# Minibinder designs against a Xanthomonas NlpC/P60 protein

The surface the binder covers is a patchwork of strands, loops and a short helix toward the C-terminal end of the target, an NlpC/P60 domain-containing protein from an unclassified Xanthomonas. The binder has 65 residues. All structures here are models, and every stated effect on binding comes from calculation rather than experiment.

Target sequence (possibly one domain of the protein): MTALVAAARAYLQVPFRHRGRSRRGLDCAGLLVLACRDIGRPIPDQRHYGREPFNDGLVEAGSRAFGPPVAVGQVPAEFLQAGDVLLLRFDINPHHVAIVADHPLGGLSIIHANADATQRGLVVEQRLDALWLSRVTHVFRIT

Starting binder: MTKKEMYKSFIENFAYNQAALGKNEITFEDFKIMFSMTFGSSKNAKKLFEERKEEIKKLLKKYKQ

Here is the predicted structure of the unmutated complex.
């Protein structure tokens, strides 16, 4: 879905803010909520969450928004396409979300709002390299 | 994926990101933020920046063309 990618790219450089839902600041879920809203496809928005990851709650929220995932676990890059929504883990449980895009220099990218341990971060577009692929836990495909 | 390959990919991602934002120069502060977001900490960020900043500058110019 290229409309979602274009909508997400409009938020590049927006600062990360936990529970943020505006151009003054947004978090990983906030980026997806705003981008979906901007293309006329609103999804449920849960803003009242703590710092702790959604154990399996992010998977439930994604399933509620987009239906069952089209893949669980590691997938080759060739499986993915622009507009896919990824759940990612940095540790054991998924606690991050990103939007797959066509990288302007070829291959795939992800667009996401991410932050370091001090909550500093911003919306960036990064190449979907082997490191980021290794973090994928679920793939949602919007129909 | 080796540490060398991860850092090479990161350097390219950072330069591209900065070019897409219209930047004409790079700063360690911006590099550190993106590095920490990618690797979970800022350990080795300064060392890598100082070692590779001329390469990053070249990539920035290349991507802005």
């Amino acid at each position: 879905m290229t409309a979602l990618v274009a909508a997400a790219r409009a938020y590049l450089q927006v600062p990360f803010r936990h529970r943020g839902r505006s151009r003054r600041g947004l978090d990983c879920a906030g980026l997806l909520v705003l981008a979906c809203r901007d293309i006329g496809r609103p999804i449920p928005d849960q803003r009242h969450y703590g710092r702790e990851p959604f154990n399996d709650g992010l998977v439930e929220a994604g399933s509620r928004a987009f239906g069952p995932p089209v893949a669980v676990g590691q997938v080759p890059a060739e499986f993915l396409q622009a507009g896919d929504v990824l759940l990612l883990r940095f540790d054991i449980n998924p606690h991050h979300v990103a939007i797959v895009a066509d990288h302007p220099l070829g291959g795939l990218s992800i667009i996401h709002a991410n932050a370091d341990a001090t909550q500093r971060g911003l919306v960036v577009e990064q190449r979907l390299d082997a490191l980021w692929l290794s973090r994928v836990t679920h793939v949602f495909r919007i129909t | 994926m080796t540490k060398k390959e991860m850092y090479k990919s990161f350097i390219e991602n950072f330069a591209y990101n900065q070019a897409a934002l219209g930047k004409n120069e790079i700063t360690f502060e911006d590099f550190k933020i993106m590095f920490s977001m990618t690797f979970g900490s800022s350990k080795n960020a300064k060392k890598l920046f100082e070692e590779r900043k001329e390469e990053i500058k070249k990539l920035l110019k290349k991507y802005k063309q």

## 1. Met37→Leu and Tyr63→Phe

With Met37→Leu in the binder's second helix and Tyr63→Phe in its third, predicted affinity falls. Neither this design nor the starting one docks reliably, so contacts cannot explain the difference.

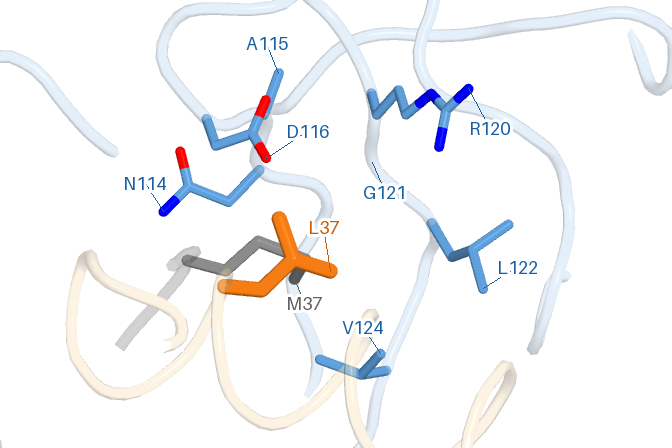
Met37→Leu near target Asn114, Ala115 and Leu122, with the old side chain gray, the new one orange and target residues blue. Here and below, any dashes link polar atoms that lie close in one sampled model; only those that persist from model to model count as bonds in the text.

## 2. Glu29→Asn and Thr38→Pro

Glu29→Asn and Thr38→Pro, both in the second helix, come out behind the start in the prediction. Proline can disrupt a helix, but with the binder's placement still uncertain, neither substitution can be blamed.

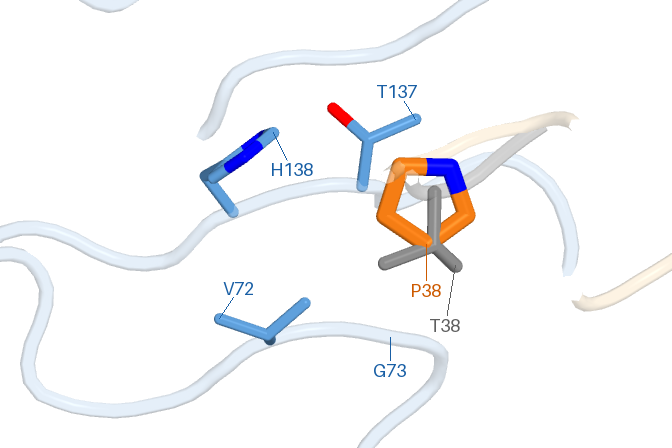
Thr38→Pro with target Val72, Gly73, Thr137 and His138, the old binder overlaid on the new pose.

## 3. Asn13→Thr and Phe39→Ile

Pairing Asn13→Thr in the first helix with Phe39→Ile in the second has a negative predicted effect. Both introduce β-branched side chains, which helices tend to disfavor, though again there are no dependable contacts to interpret.

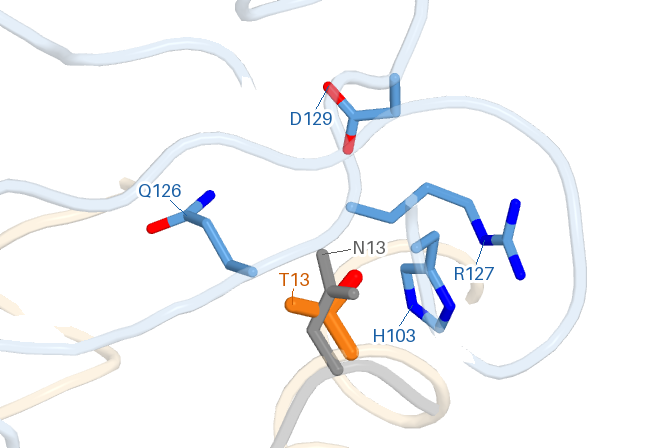
Asn13→Thr with target His103, Gln126, Arg127 and Asp129.

## 4. Leu21→Thr

Leu21→Thr, in the first helix, raises predicted affinity sharply. The binder now takes a defined position, with Thr21 resting against the target's Leu12 and Gln13. A smaller, more polar side chain may fit this spot more easily, although that contact alone hardly explains so large a change. This becomes the best design so far.

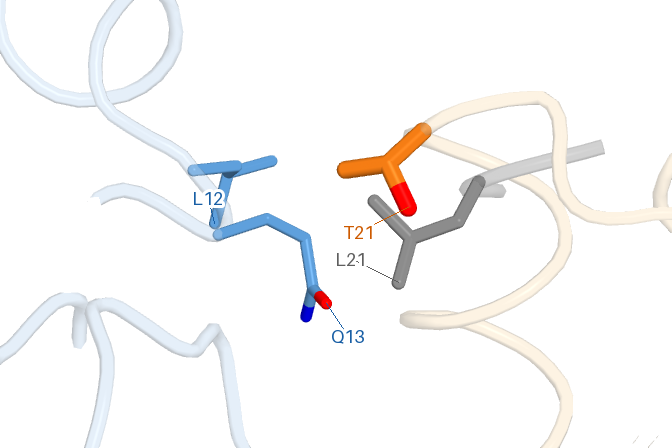
Leu21→Thr with target Leu12 and Gln13.

## 5. Met6→Glu

Met6→Glu, in the first helix, is predicted to be harmful. Both side chains lie against target Leu131. Elsewhere, binder Asn13 and Thr38 gain contact with target Arg127 and Trp132, respectively, while binder Asn17 leaves target Glu125. These mixed changes offer no clear cause, and Met6 stays.

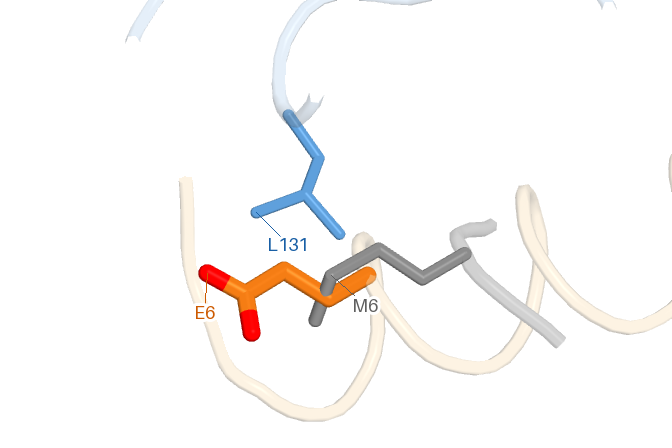
Met6→Glu with target Leu131.

## 6. Tyr16→Thr and Thr21→Asn

Two first-helix substitutions, Tyr16→Thr and Thr21→Asn, together come out ahead in the prediction. Tyr16 lies against target His103 and Pro104, whereas Thr16 only grazes His103, Leu105 and Arg127. Asn21 makes no lasting contact.

The binder shifts. Its Asn13 trades target Gln126 for Arg127 and Asp129, hydrogen-bonding to the latter, while its Met1 and Asn17 leave target Asp129 and Val124, respectively. The new polar contact may outweigh the lost packing. Both substitutions are carried forward.

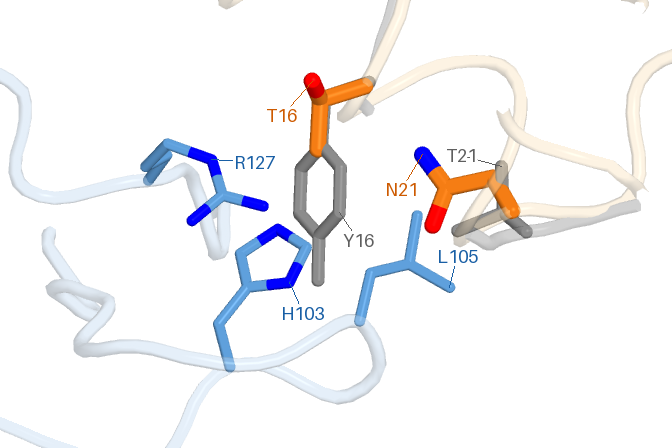
Tyr16→Thr and Thr21→Asn with target His103, Leu105 and Arg127, the old binder overlaid on the new pose.

## 7. Ser36→Lys and Thr38→Tyr

Predicted affinity falls steeply with Ser36→Lys and Thr38→Tyr in the second helix. In the best design so far, Ser36 hydrogen-bonds to target Asp116, and Thr38 sits against target Trp132 while its backbone hydrogen-bonds to Arg135. The new design has no reliable placement. Either larger side chain could crowd the interface, and the pair is dropped.

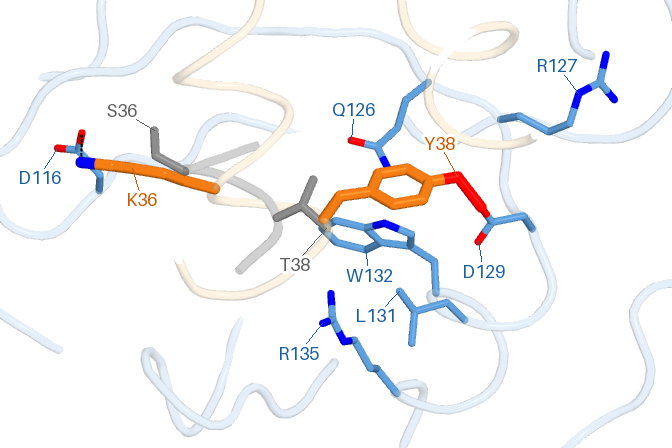
Ser36→Lys and Thr38→Tyr with target Asp116, Trp132 and Arg135.

## 8. Thr16→Tyr

Thr16→Tyr, which restores the original residue, comes out behind in the prediction. The ring packs against target His103, Pro104 and Leu105, and binder Asn13 and Asn21 pick up target Gln126 and Gln13, respectively. However, the hydrogen bonds from binder Asn13 to target Asp129 and from binder Ser36 to target Asp116 disappear, and binder Lys32 approaches the similarly charged target Arg120.

The bulky ring probably holds the binder in a less favorable position. This single reversal supports keeping Thr16, even though it touches the target less.

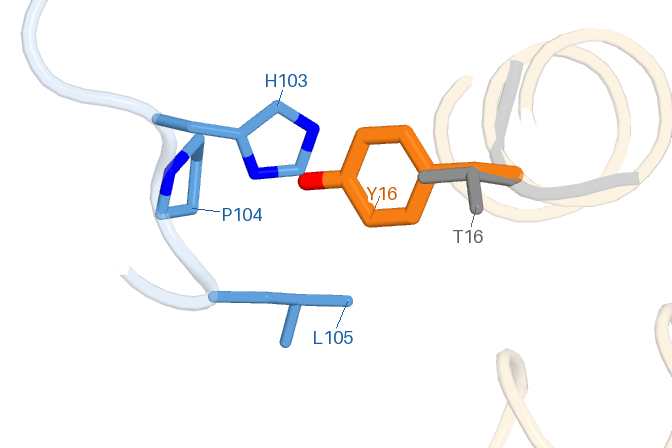
Thr16→Tyr with target His103, Pro104 and Leu105, the old binder overlaid on the new pose.

## 9. Thr38→Ile

For Thr38→Ile, the predicted effect is strongly negative. Threonine's contacts with target Trp132 and Arg135 give way to an uncertain docking. Isoleucine keeps the β-branch but adds bulk and lacks the hydroxyl, so this position seems to need a small or polar side chain. That would also fit the tyrosine result in design 7.

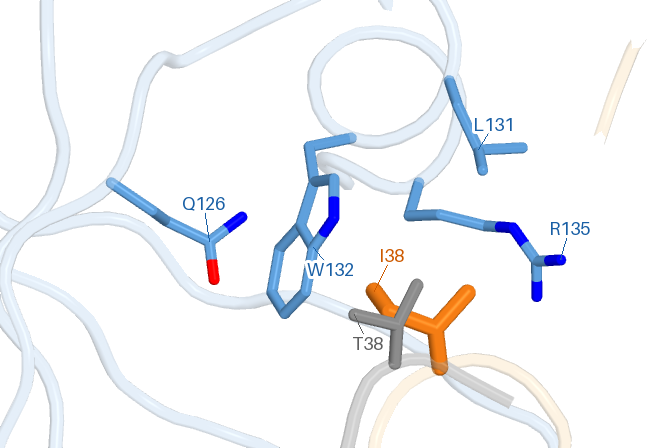
Thr38→Ile with target Gln126, Leu131, Trp132 and Arg135.

## 10. Met1→Tyr and Ser9→Gly

Met1→Tyr at the N-terminus and Ser9→Gly in the first helix fall far behind in the prediction. Met1 lies across target Ala130 and Leu131, and Ser9 hydrogen-bonds to target Asp129; with the substitutions, the model cannot place the binder with confidence. Glycine removes the hydroxyl and may loosen the helix, but its effect cannot be separated from the tyrosine's.

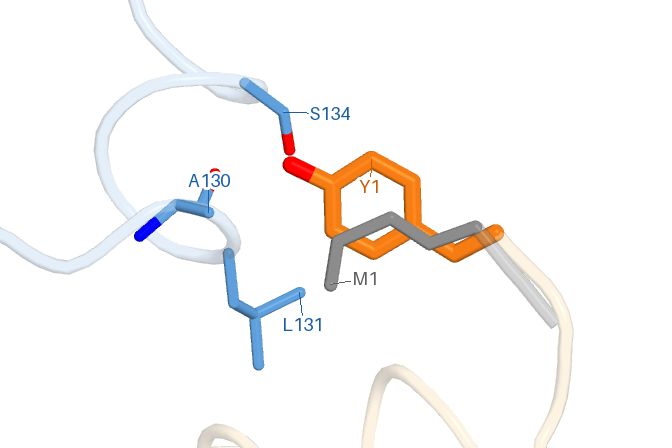
Met1→Tyr with target Ala130, Leu131 and Ser134, the variant overlaid on the earlier design's pose.

## 11. Ser9→Asn

On its own, Ser9→Asn is predicted to be very harmful. The docking again becomes uncertain. Asparagine can donate hydrogen bonds, but its longer side chain may not fit where serine reaches target Asp129. Taken with the glycine design, this suggests a need for a short hydroxyl side chain.

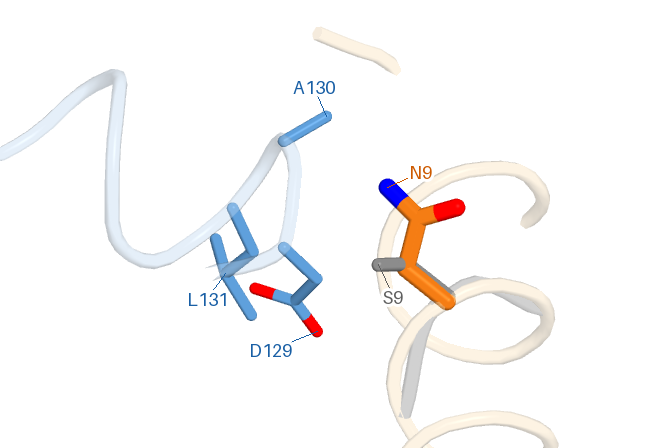
Ser9→Asn with target Asp129, Ala130 and Leu131, the variant overlaid on the earlier design's pose.

## 12. Met1→Leu and Met34→Ala

Combining Met1→Leu with Met34→Ala in the second helix lowers predicted affinity greatly. No dependable arrangement remains. Leucine may follow target Ala130 and Leu131 less well than flexible methionine does. Alternatively, Met34, which only brushes target Gln126, may support the binder's own fold. Both methionines stay.

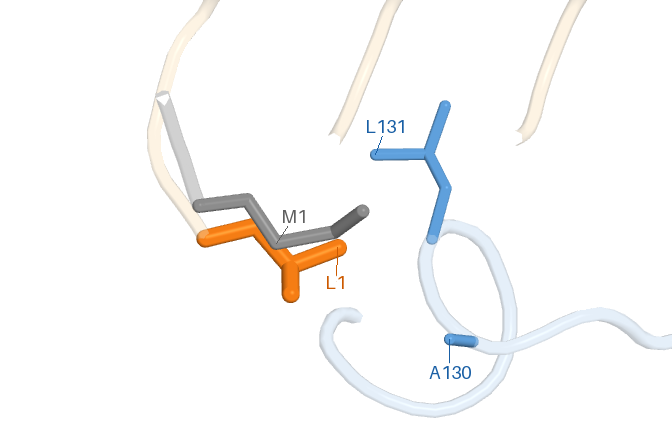
Met1→Leu with target Ala130 and Leu131.

## 13. Phe39→Trp

Phe39→Trp, in the second helix, has a large negative predicted effect. Both rings pack against target Leu131, so the contacts do not explain it. The larger indole may simply fit less well, and Phe39 is kept.

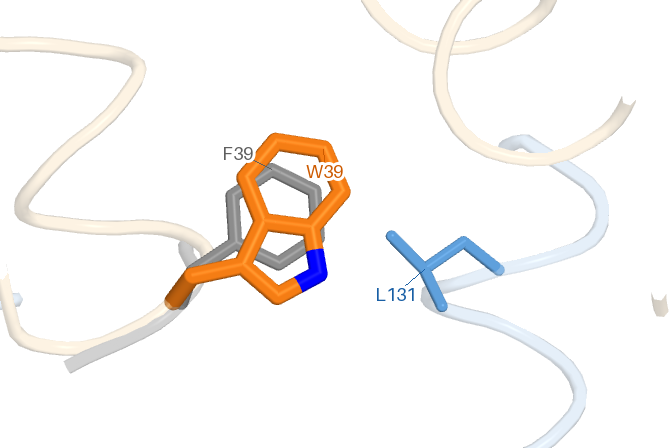
Phe39→Trp with target Leu131.

## 14. Met6→Glu and Ile33→Phe

Predicted affinity rises when Met6→Glu is joined by Ile33→Phe in the second helix. Glu6 keeps methionine's contact with target Leu131. Ile33 scarcely reaches target Arg120 and Leu122, whereas Phe33 lies against Gly121 and Leu122, where the glycine plausibly leaves room for a flat ring.

Glu6 alone comes out behind in design 5, which points toward Phe33. That comparison uses a different background, however, and Phe33 is never tested alone. The pair enters the best design so far.

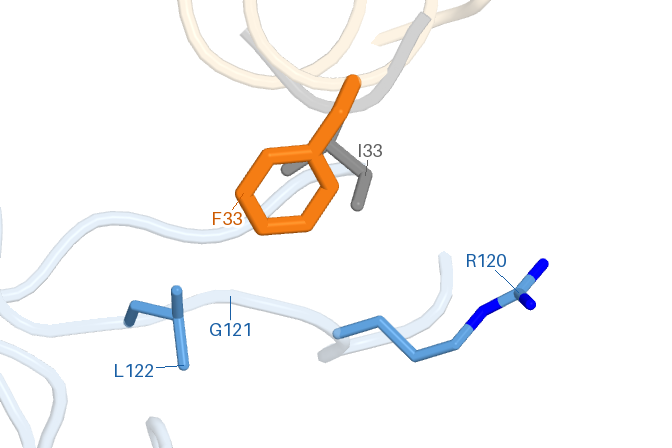
Ile33→Phe with target Arg120, Gly121 and Leu122.

## 15. Gly40→Arg

Gly40→Arg, in the loop after the second helix, is predicted to be helpful. Glycine offers a backbone hydrogen bond to target Ala117. Arginine instead packs against target Phe90 and Asp116 and hydrogen-bonds to Asn114 and the backbone of Ala115. Its long chain and multiple donors seem suited to this partly aromatic, partly polar patch.

Binder Ser9 also gains a hydrogen bond to the backbone of target Leu131, while binder Asn17 and Ser36 lose their packing against target Gln126 and Asp116, respectively. Arg40 is carried forward.

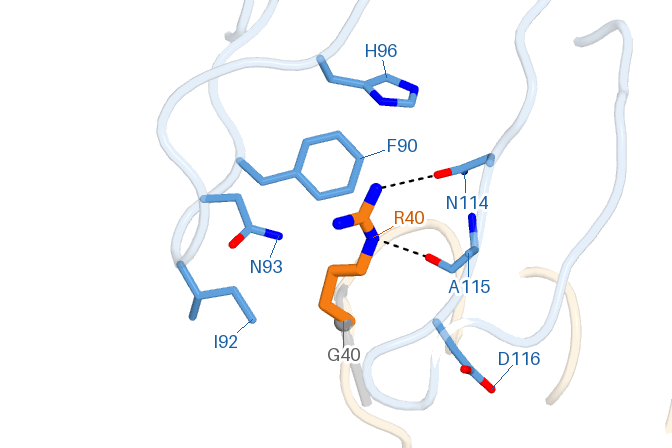
Gly40→Arg with target Phe90, Asn114, Ala115 and Asp116.

## 16. Asn24→Lys and Arg40→Gly

With the loop substitutions Asn24→Lys and Arg40→Gly, the design comes out far behind in the prediction. Position 24 has no persistent target contact either way. Gly40 regains its backbone bond to target Ala117, and binder Ser36 again touches target Asp116, but arginine's contacts are gone. Design 15 suggests that their loss contributes, though Lys24 may add to the drop.

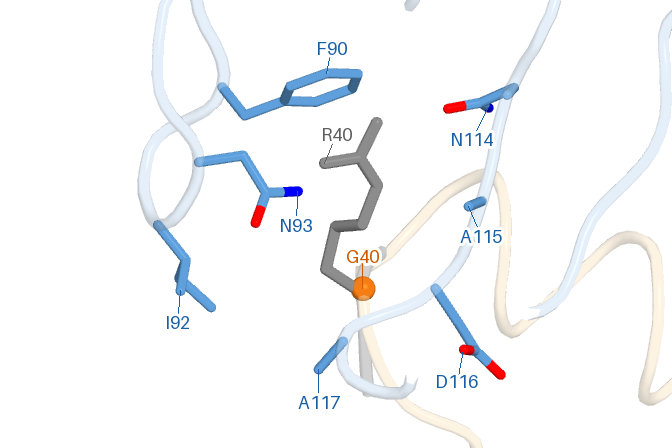
Arg40→Gly with target Phe90, Asn114, Ala115, Asp116 and Ala117.

## The best design and what the target favors

Design 15 is the best overall, far ahead of the start in predicted affinity and with a confidently modelled interface. It carries Met6→Glu, Tyr16→Thr, Leu21→Asn, Ile33→Phe and Gly40→Arg.

Final binder: MTKKEEYKSFIENFATNQAANGKNEITFEDFKFMFSMTFRSSKNAKKLFEERKEEIKKLLKKYKQ

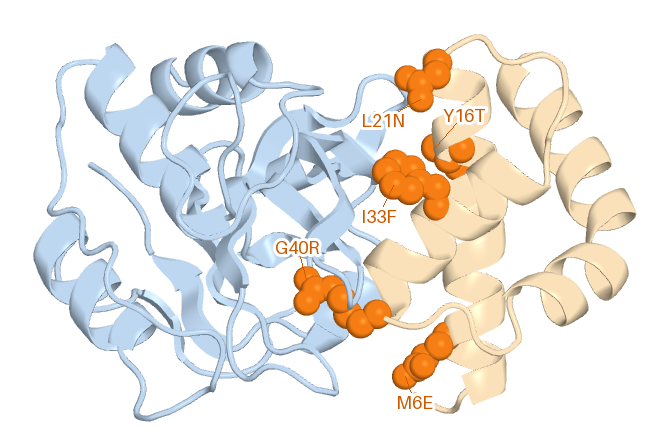
The final complex, with the target pale blue, the binder pale orange and side chains that differ from the start as orange spheres.

The predictions favor a binder that pairs close packing with short polar contacts around the target's short helix. Binder Met1, Glu6 and Phe39 gather around target Leu131, and binder Thr38 meets Trp132 and Arg135. Binder Ser9 and Asn13 both hydrogen-bond to target Asp129, and also to the backbones of Leu131 and Arg127, respectively.

On the neighboring strands, the predictions favor arginine at binder position 40, reaching target Phe90 and Asn114 through Asp116. With less certainty, they favor an aromatic ring at position 33, over target Gly121 and Leu122. Binder Met37 adds contacts with target Asn114 and Ala115, and binder Ala20 with Leu105.

The choices to avoid, according to the predictions, are mostly bulkier ones: asparagine at binder position 9, tyrosine at 16, leucine at 21, isoleucine at 38 and tryptophan at 39. Replacing Met1 or Ser36 also looks risky, though neither is tested alone.